User: What surface does this nanobody cover on its target, a type IV restriction endonuclease Mrr domain-containing protein from Actinomycetes?

Target: MTESEVVAAFAAWLERDGWTIGPGPDRHLDLYATRADDRLHAEAKGATQDKGIDADILWGQILRRMGEFGMPGARYAVVVPDTVKWHALRVPAKVRTLLGIEVYLVAADGSVARADA

Starting nanobody: EVKLVESGGGLVQPGGSLRLSCAASGGTGIVILTGWYRQTPGKQRDLVADILILGPTEYGDSVKGRFTISRDNTKNTVYLQMNSLKPEDTAVYYCARRMLVRIGGYLRGIAYWGQGTQVTVSS

A model of the two together, with the target as the first chain:
């Protein structure tokens, strides 16, 4: 599953849930969406031969995009294929919760789910 | 810019079948979905069927079980197989493609539409 396929699946899922995809505050962000007062900032990664490196790069990317951290309505997410789940979840749940970074998984059939951990 | 060309419309008797084609060309960006919509005079365009880039499909309630959307990625073409056609299926059928396109460095959602093809179901 390529990064573009991950972005497309997540975008479709967001739009069906009432989100609008549009220009964000950072040109380097993979996806920015708004719904009412919420502003979602998302970074995505596809699966390559080294899923551990893919996940580490992804976490570095989302951290650099958190310019609105602490502002009301600012939300942050990382999005990966199901096959990258365990590599992405190496970041401890307490750290993800403290920073407010959500993890989403894209299945081979294009379905999107939040990873609870 | 994406160009969408519909074909395959025409006149058919009730109970008949038609296959619509939507050939896409040009444009850059990430394809979200391609779909078919239909419009009768004085009404809004209604979803007939769509297909997402990873394969999931959705159908309008009135066409479920009779119509099938499919895709040939090698031809960049989406098809609508319409079986068991009824007079109420008479409409102009439009192909549309929803995309994410980078404009001025920012990713934006854009929909592209074809010109439409007439389907008439009449004895």
């Amino acid at each position: 599953m390529t990064e573009s396929e991950v972005v497309a699946a997540f975008a479709a899922w967001l739009e069906r849930d009432g989100w609008t995809i549009g220009p964000g505050p950072d040109r380097h962000l993979d996806l920015y969406a708004t719904r009412a007062d919420d502003r979602l900032h998302a970074e995505a990664k596809g699966a390559t031969q080294d899923k551990g490196i893919d996940a580490d790069i992804l976490w570095g990317q989302i951290l650099r995009r958190m310019g609105e951290f602490g502002m009301p309505g600012a939300r942050y997410a990382v999005v990966v294929p199901d096959t990258v789940k365990w590599h992405a979840l190496r970041v401890p749940a307490k750290v993800r919760t403290l920073l407010g970074i959500e993890v989403y998984l894209v299945a081979a059939d294009g379905s999107v789910a939040r990873a609870d951990a | 810019e994406v160009k969408l060309v519909e074909s395959g419309g025409g006149l058919v008797q009730p109970g008949g079948s038609l296959r619509l084609s939507c050939a896409a060309s040009g444009g850059t960006g990430i394809v979200i979905l391609t779909g078919w919509y239909r419009q009768t005079p004085g009404k809004q365009r209604d979803l007939v069927a769509d297909i997402l880039i990873l394969g999931p499909t959705e159908y309008g309630d009135s066409v479920k079980g009779r119509f099938t959307i499919s895709r040939d990625n090698t031809k960049n073409t989406v098809y609508l197989q319409m079986n068991s056609l009824k007079p109420e299926d008479t409409a102009v059928y439009y192909c549309a493609r929803r995309m994410l396109v980078r404009i001025g460095g920012y990713l934006r959602g854009i929909a592209y539409w074809g010109q439409g093809t007439q389907v008439t179901v009449s004895s």

Expert: It covers the target's N-terminal helix, with its small alanines and charged Glu15 and Arg16, plus the loops around Pro23 and Asp109. Numbering runs sequentially along each chain, not by an antibody scheme. All structures and binding changes here are computed predictions, not laboratory measurements.

User: What does L54W in CDR2 do?

Expert: It is predicted to destabilize the complex severely. Leu54 sits against target Met1, Glu5 and Gly110, whereas the tryptophan variant has no reliably modelled binding position. The indole ring may be too big for this spot.

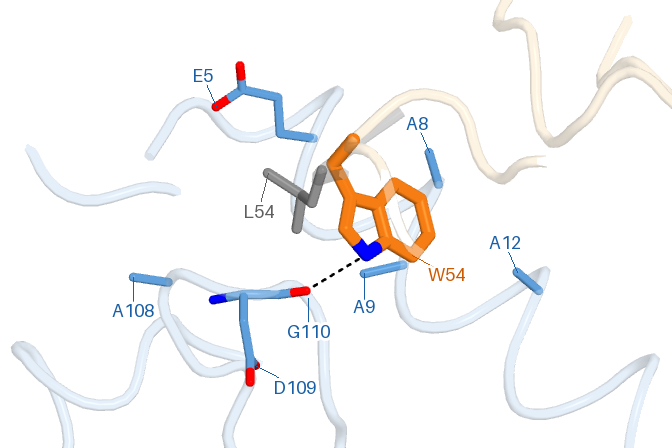
L54W near target Glu5, Ala8, Asp109 and Gly110, with the old side chain gray, the new one orange and target residues blue. Here and below, any dashes link polar atoms that lie close in one sampled model; the text goes by what most predictions agree on, which may be fewer bonds.

User: And Y106N in CDR3?

Expert: This mutation is computed to be favorable, and the variant becomes the current lead. Tyr106 lies against target Pro23, Gly24 and Arg27. Asparagine still touches Pro23 and Arg27 and adds hydrogen bonds to the backbone of Gly24 and Asp26. A short amide seems well suited to this loop's exposed backbone.

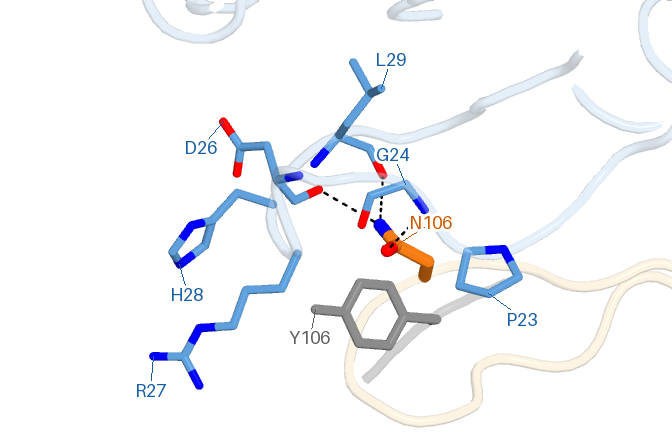
Y106N beside target Pro23, Gly24, Asp26 and Arg27.

User: How does G104D, also in CDR3, fare?

Expert: It is expected to hurt, so glycine stays. Either residue only grazes target Arg27, and the contacts don't explain the loss. Possibly the loop needs glycine's flexibility.

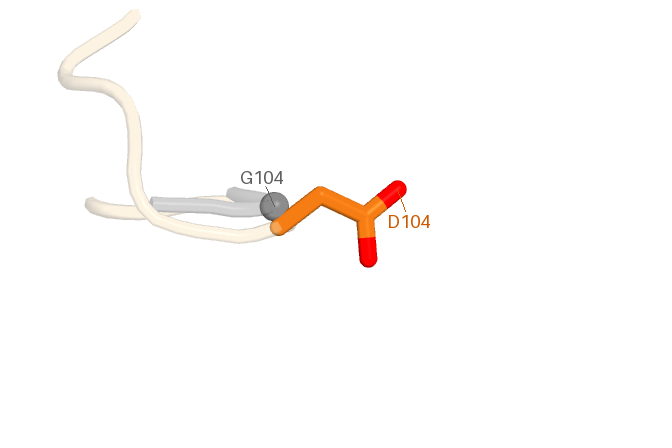
G104D, with no target residue close enough to be drawn.

User: What about R108N in the same loop?

Expert: The predicted effect is positive, and R108N joins Y106N in the current lead. Arginine rests on target Pro23, while asparagine meets Gly22. Binder Leu100 also reaches target Val7, and binder Leu107 forms a backbone hydrogen bond with target Asp30. The shorter side chain may let CDR3 settle more snugly.

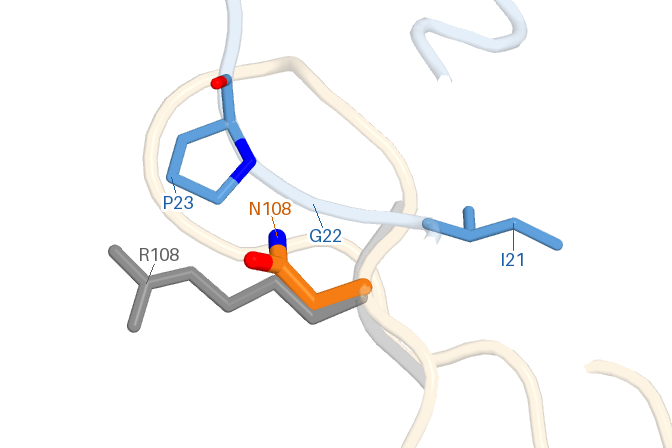
R108N next to target Ile21, Gly22 and Pro23.

User: What if N106Y now puts the tyrosine back?

Expert: That is computed to be unfavorable, so Asn106 remains. The ring touches target Pro23, Gly24, Asp26 and Arg27 but gives up asparagine's backbone hydrogen bonds, which in the current lead also include Leu29. The contacts gained with R108N disappear too, suggesting that these CDR3 positions influence each other.

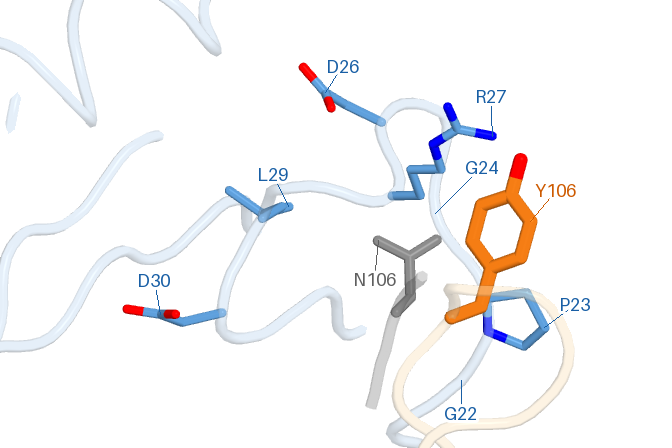
N106Y alongside target Pro23, Gly24, Asp26, Arg27 and Leu29.

User: How does L100N in CDR3 compare with the current lead?

Expert: It is expected to hurt badly and is dropped. Leu100 occupies a hydrophobic patch formed by target Val7, Ala11 and Ile21. With asparagine, the nanobody cannot be placed with confidence. Burying a polar amide among those nonpolar groups is probably costly.

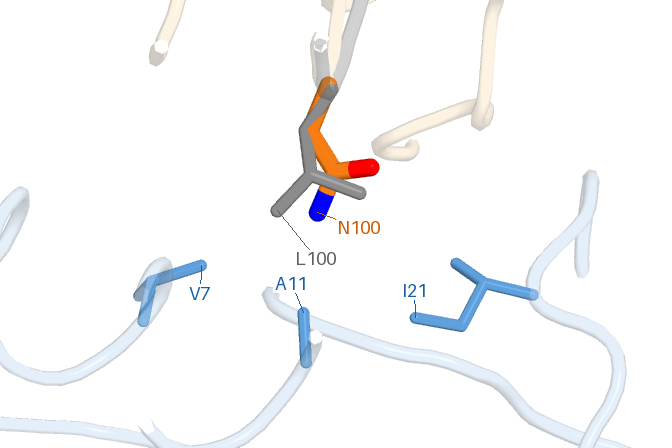
L100N with target Val7, Ala11 and Ile21.

User: What happens with N108Y?

Expert: The predicted effect is strongly negative, so Asn108 is kept. Tyrosine contacts target Pro23 instead of Gly22, and binder Asn106 loses its hydrogen bonds to target Gly24 and Asp26. The ring may push the neighboring stretch of CDR3 out of position.

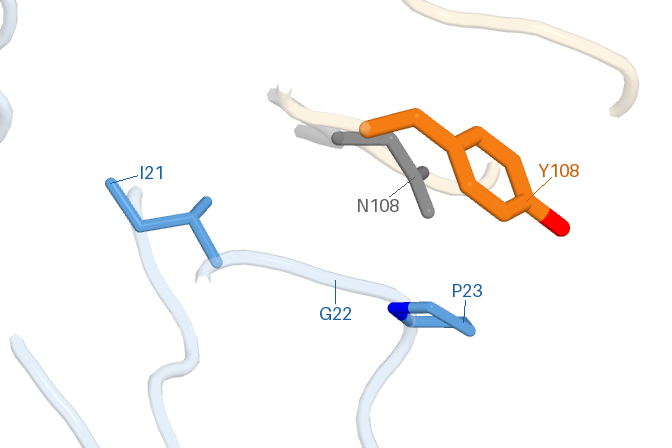
N108Y near target Ile21, Gly22 and Pro23.

User: And L107G, next door?

Expert: It is predicted to destabilize the complex greatly, and leucine stays. Leu107 leans on target Asp30 and shares a backbone hydrogen bond with it, while glycine merely brushes Gly22 and Pro23. Binder Leu100 also leaves its hydrophobic patch for target Leu31. Glycine here may loosen the whole loop.

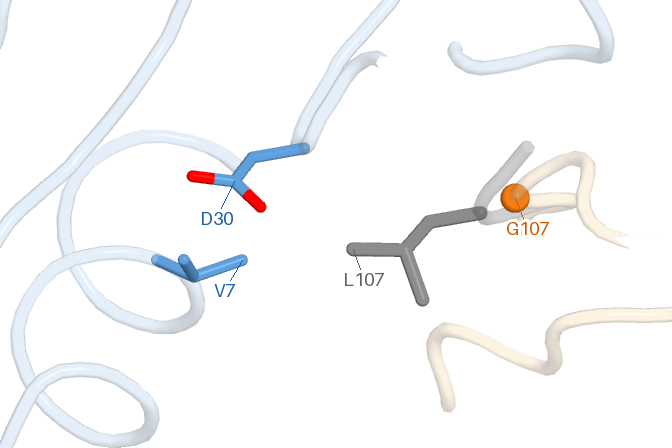
L107G with target Val7 and Asp30.

User: What does I53T do in CDR2?

Expert: It is predicted to stabilize the complex and enters the current lead alongside Y106N and R108N. Isoleucine hardly reaches target Ala8, whereas threonine sits against it, although binder Leu100 loses touch with target Val7. A smaller, more polar residue may fit better beside the helix.

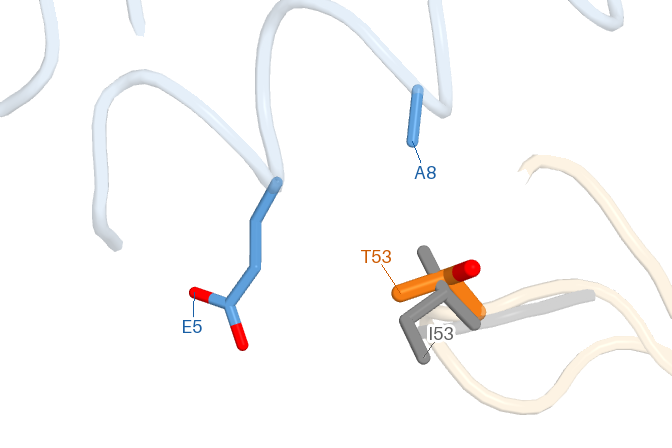
I53T beside target Glu5 and Ala8.

User: How about P56G, also in CDR2?

Expert: The predicted effect is about neutral, so proline is retained. Pro56 rests against target Asp109, and glycine makes a backbone hydrogen bond with it instead. Binder Leu52 trades target Ala12 for Gly110, among other shifts, and the gains and losses may cancel.

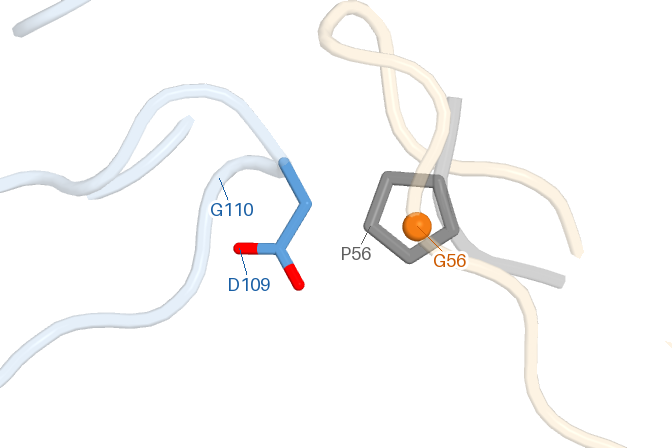
P56G near target Asp109 and Gly110.

User: And T53N?

Expert: It is expected to make little difference, and the current lead keeps threonine. Both residues contact target Ala8, while target Val7 switches partners from binder Ile30 to Leu100. Either small polar side chain appears to suit position 53.

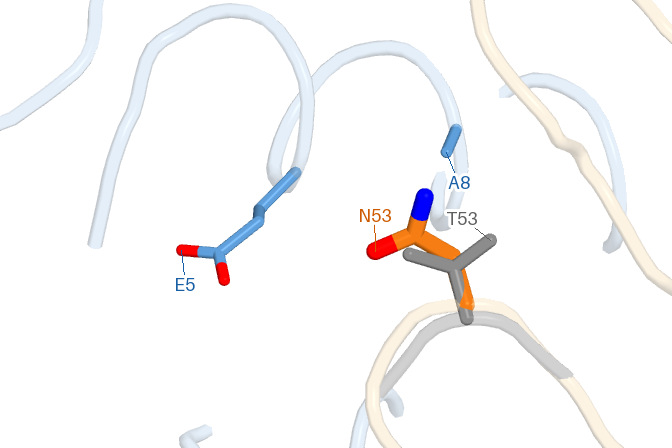
T53N next to target Glu5 and Ala8.

User: What is the outcome for N108W?

Expert: This variant is computed to be unfavorable and is set aside. Tryptophan moves the contact from target Gly22 to Pro23, and binder Asn106 loses its hydrogen bonds to target Asp26 and Leu29. Bulk again seems disruptive, though size alone cannot explain why tyrosine fares worse.

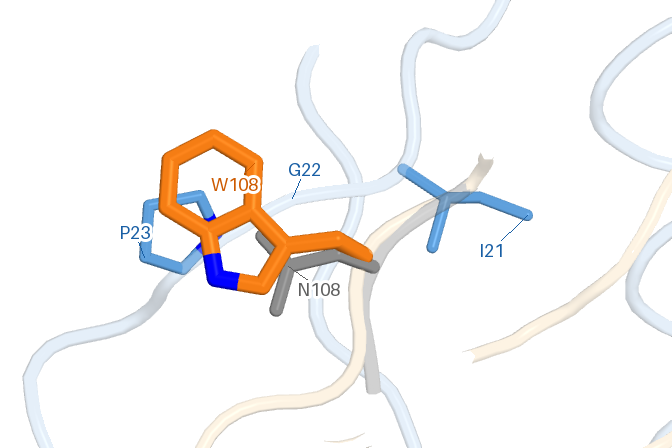
N108W with target Ile21, Gly22 and Pro23.

User: What about I30D in CDR1?

Expert: A large negative effect is predicted, so isoleucine remains. Binder Ile30 covers target Ser4, Val7 and Ala8. Aspartate touches and hydrogen-bonds to Ser4 but abandons Val7 and Ala8. The new bond apparently cannot pay for lost hydrophobic contact and a charge beside a nonpolar surface.

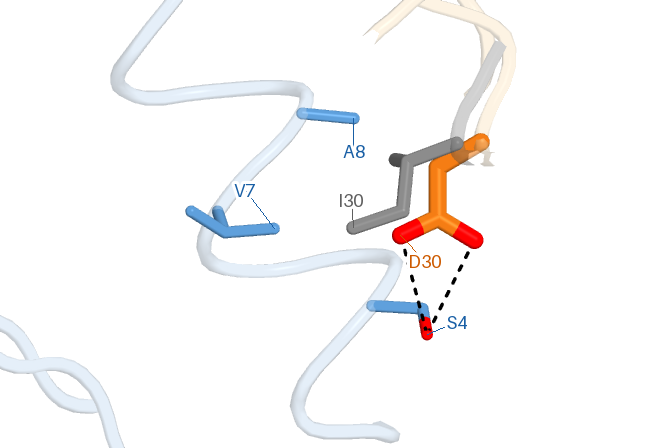
I30D alongside target Ser4, Val7 and Ala8.

User: How does L107Q fare?

Expert: It is computed to be roughly neutral and is not carried forward. Leucine contacts target Asp30 and Leu31, while glutamine only skims the nearby loop. Binder Asn106 loses hydrogen bonds, but binder Arg102 gains others with the backbone of target Arg27 and Leu29, perhaps compensating. Unlike glycine, glutamine leaves binder Leu100 on its patch.

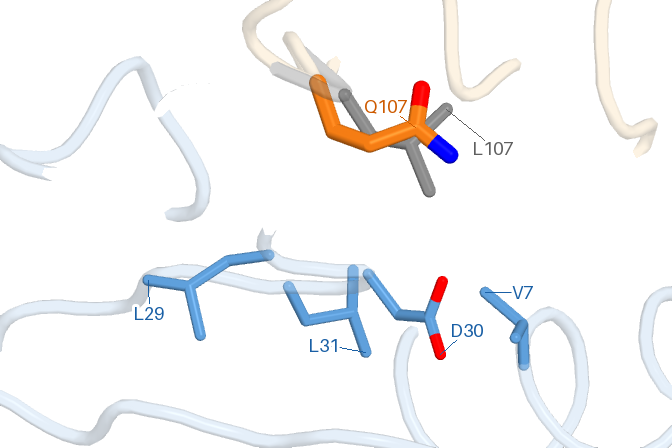
L107Q near target Val7, Leu29, Asp30 and Leu31.

User: What does N108F do?

Expert: It is expected to hurt, so asparagine stays. Phenylalanine meets target Pro23 rather than Gly22, and binder Asn106 loses its hydrogen bonds to target Gly24, Asp26 and Leu29. As with the other rings, the cost seems to fall on a neighbor.

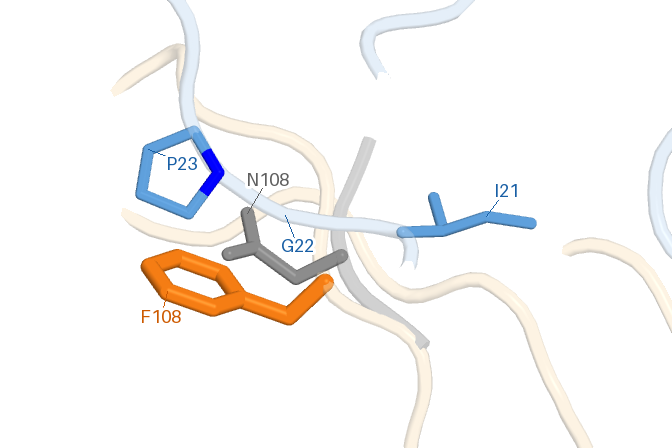
N108F beside target Ile21, Gly22 and Pro23.

User: And N106F?

Expert: This mutation is predicted to destabilize the complex, leaving the current lead unchanged. Phenylalanine lies against target Pro23, Gly24 and Arg27 but cannot form asparagine's side-chain hydrogen bonds. Binder Gly109 also loses its backbone hydrogen bond with target Ile21. Together with the tyrosine results, this suggests that polar bonding matters more here than aromatic surface.

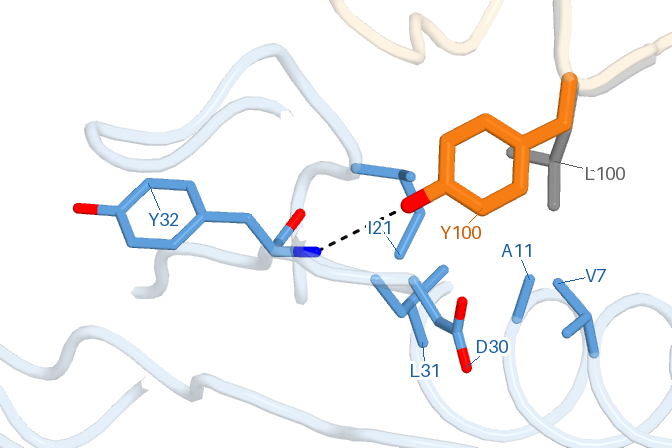
User: What about L100Y?

Expert: It is computed to be highly unfavorable, and leucine is kept. Leu100 contacts target Ala11 and Ile21, while the tyrosine variant has no dependable modelled placement. Given the asparagine result as well, the patch seems to need a side chain that is both nonpolar and moderate in size.

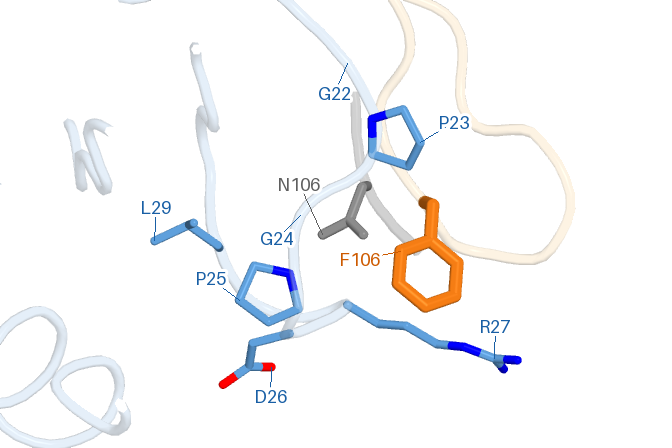
N106F alongside target Pro23, Gly24, Asp26, Arg27 and Leu29.

User: Which variant ranks best overall?

Expert: The one combining I53T, Y106N and R108N, which together are predicted to stabilize the complex greatly relative to the start.

Its sequence: EVKLVESGGGLVQPGGSLRLSCAASGGTGIVILTGWYRQTPGKQRDLVADILTLGPTEYGDSVKGRFTISRDNTKNTVYLQMNSLKPEDTAVYYCARRMLVRIGGNLNGIAYWGQGTQVTVSS

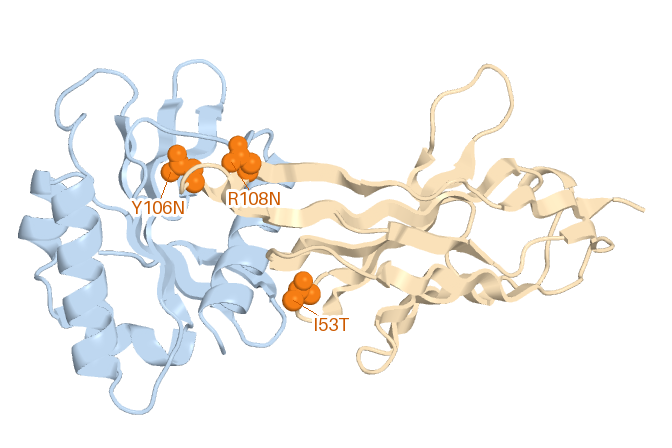
The whole final complex, with the target pale blue, the binder pale orange and side chains that differ from the start as orange spheres.

User: What does this target want from a binder?

Expert: The predictions favor medium-sized aliphatic side chains on and around the target's helix: binder Ile30 against Val7 and Ala8, binder Leu54 against Met1, Glu5 and Gly110, and binder Leu100 against Ala11 and Ile21. Modelled salt bridges join binder Asp50 and Glu58 to target Arg16, and binder Arg98 to target Glu15, though no variant tests them.

Elsewhere on the binder they favor compact polar residues: Asn106 to bond with the target's loop backbone, Asn108 beside target Gly22, and threonine or asparagine at 53. Position 56 tolerates glycine, and 107 tolerates glutamine. They disfavor tryptophan at 54, asparagine or tyrosine at 100, aromatic rings at 106, large side chains at 108, aspartate at 30 or 104, and glycine at 107.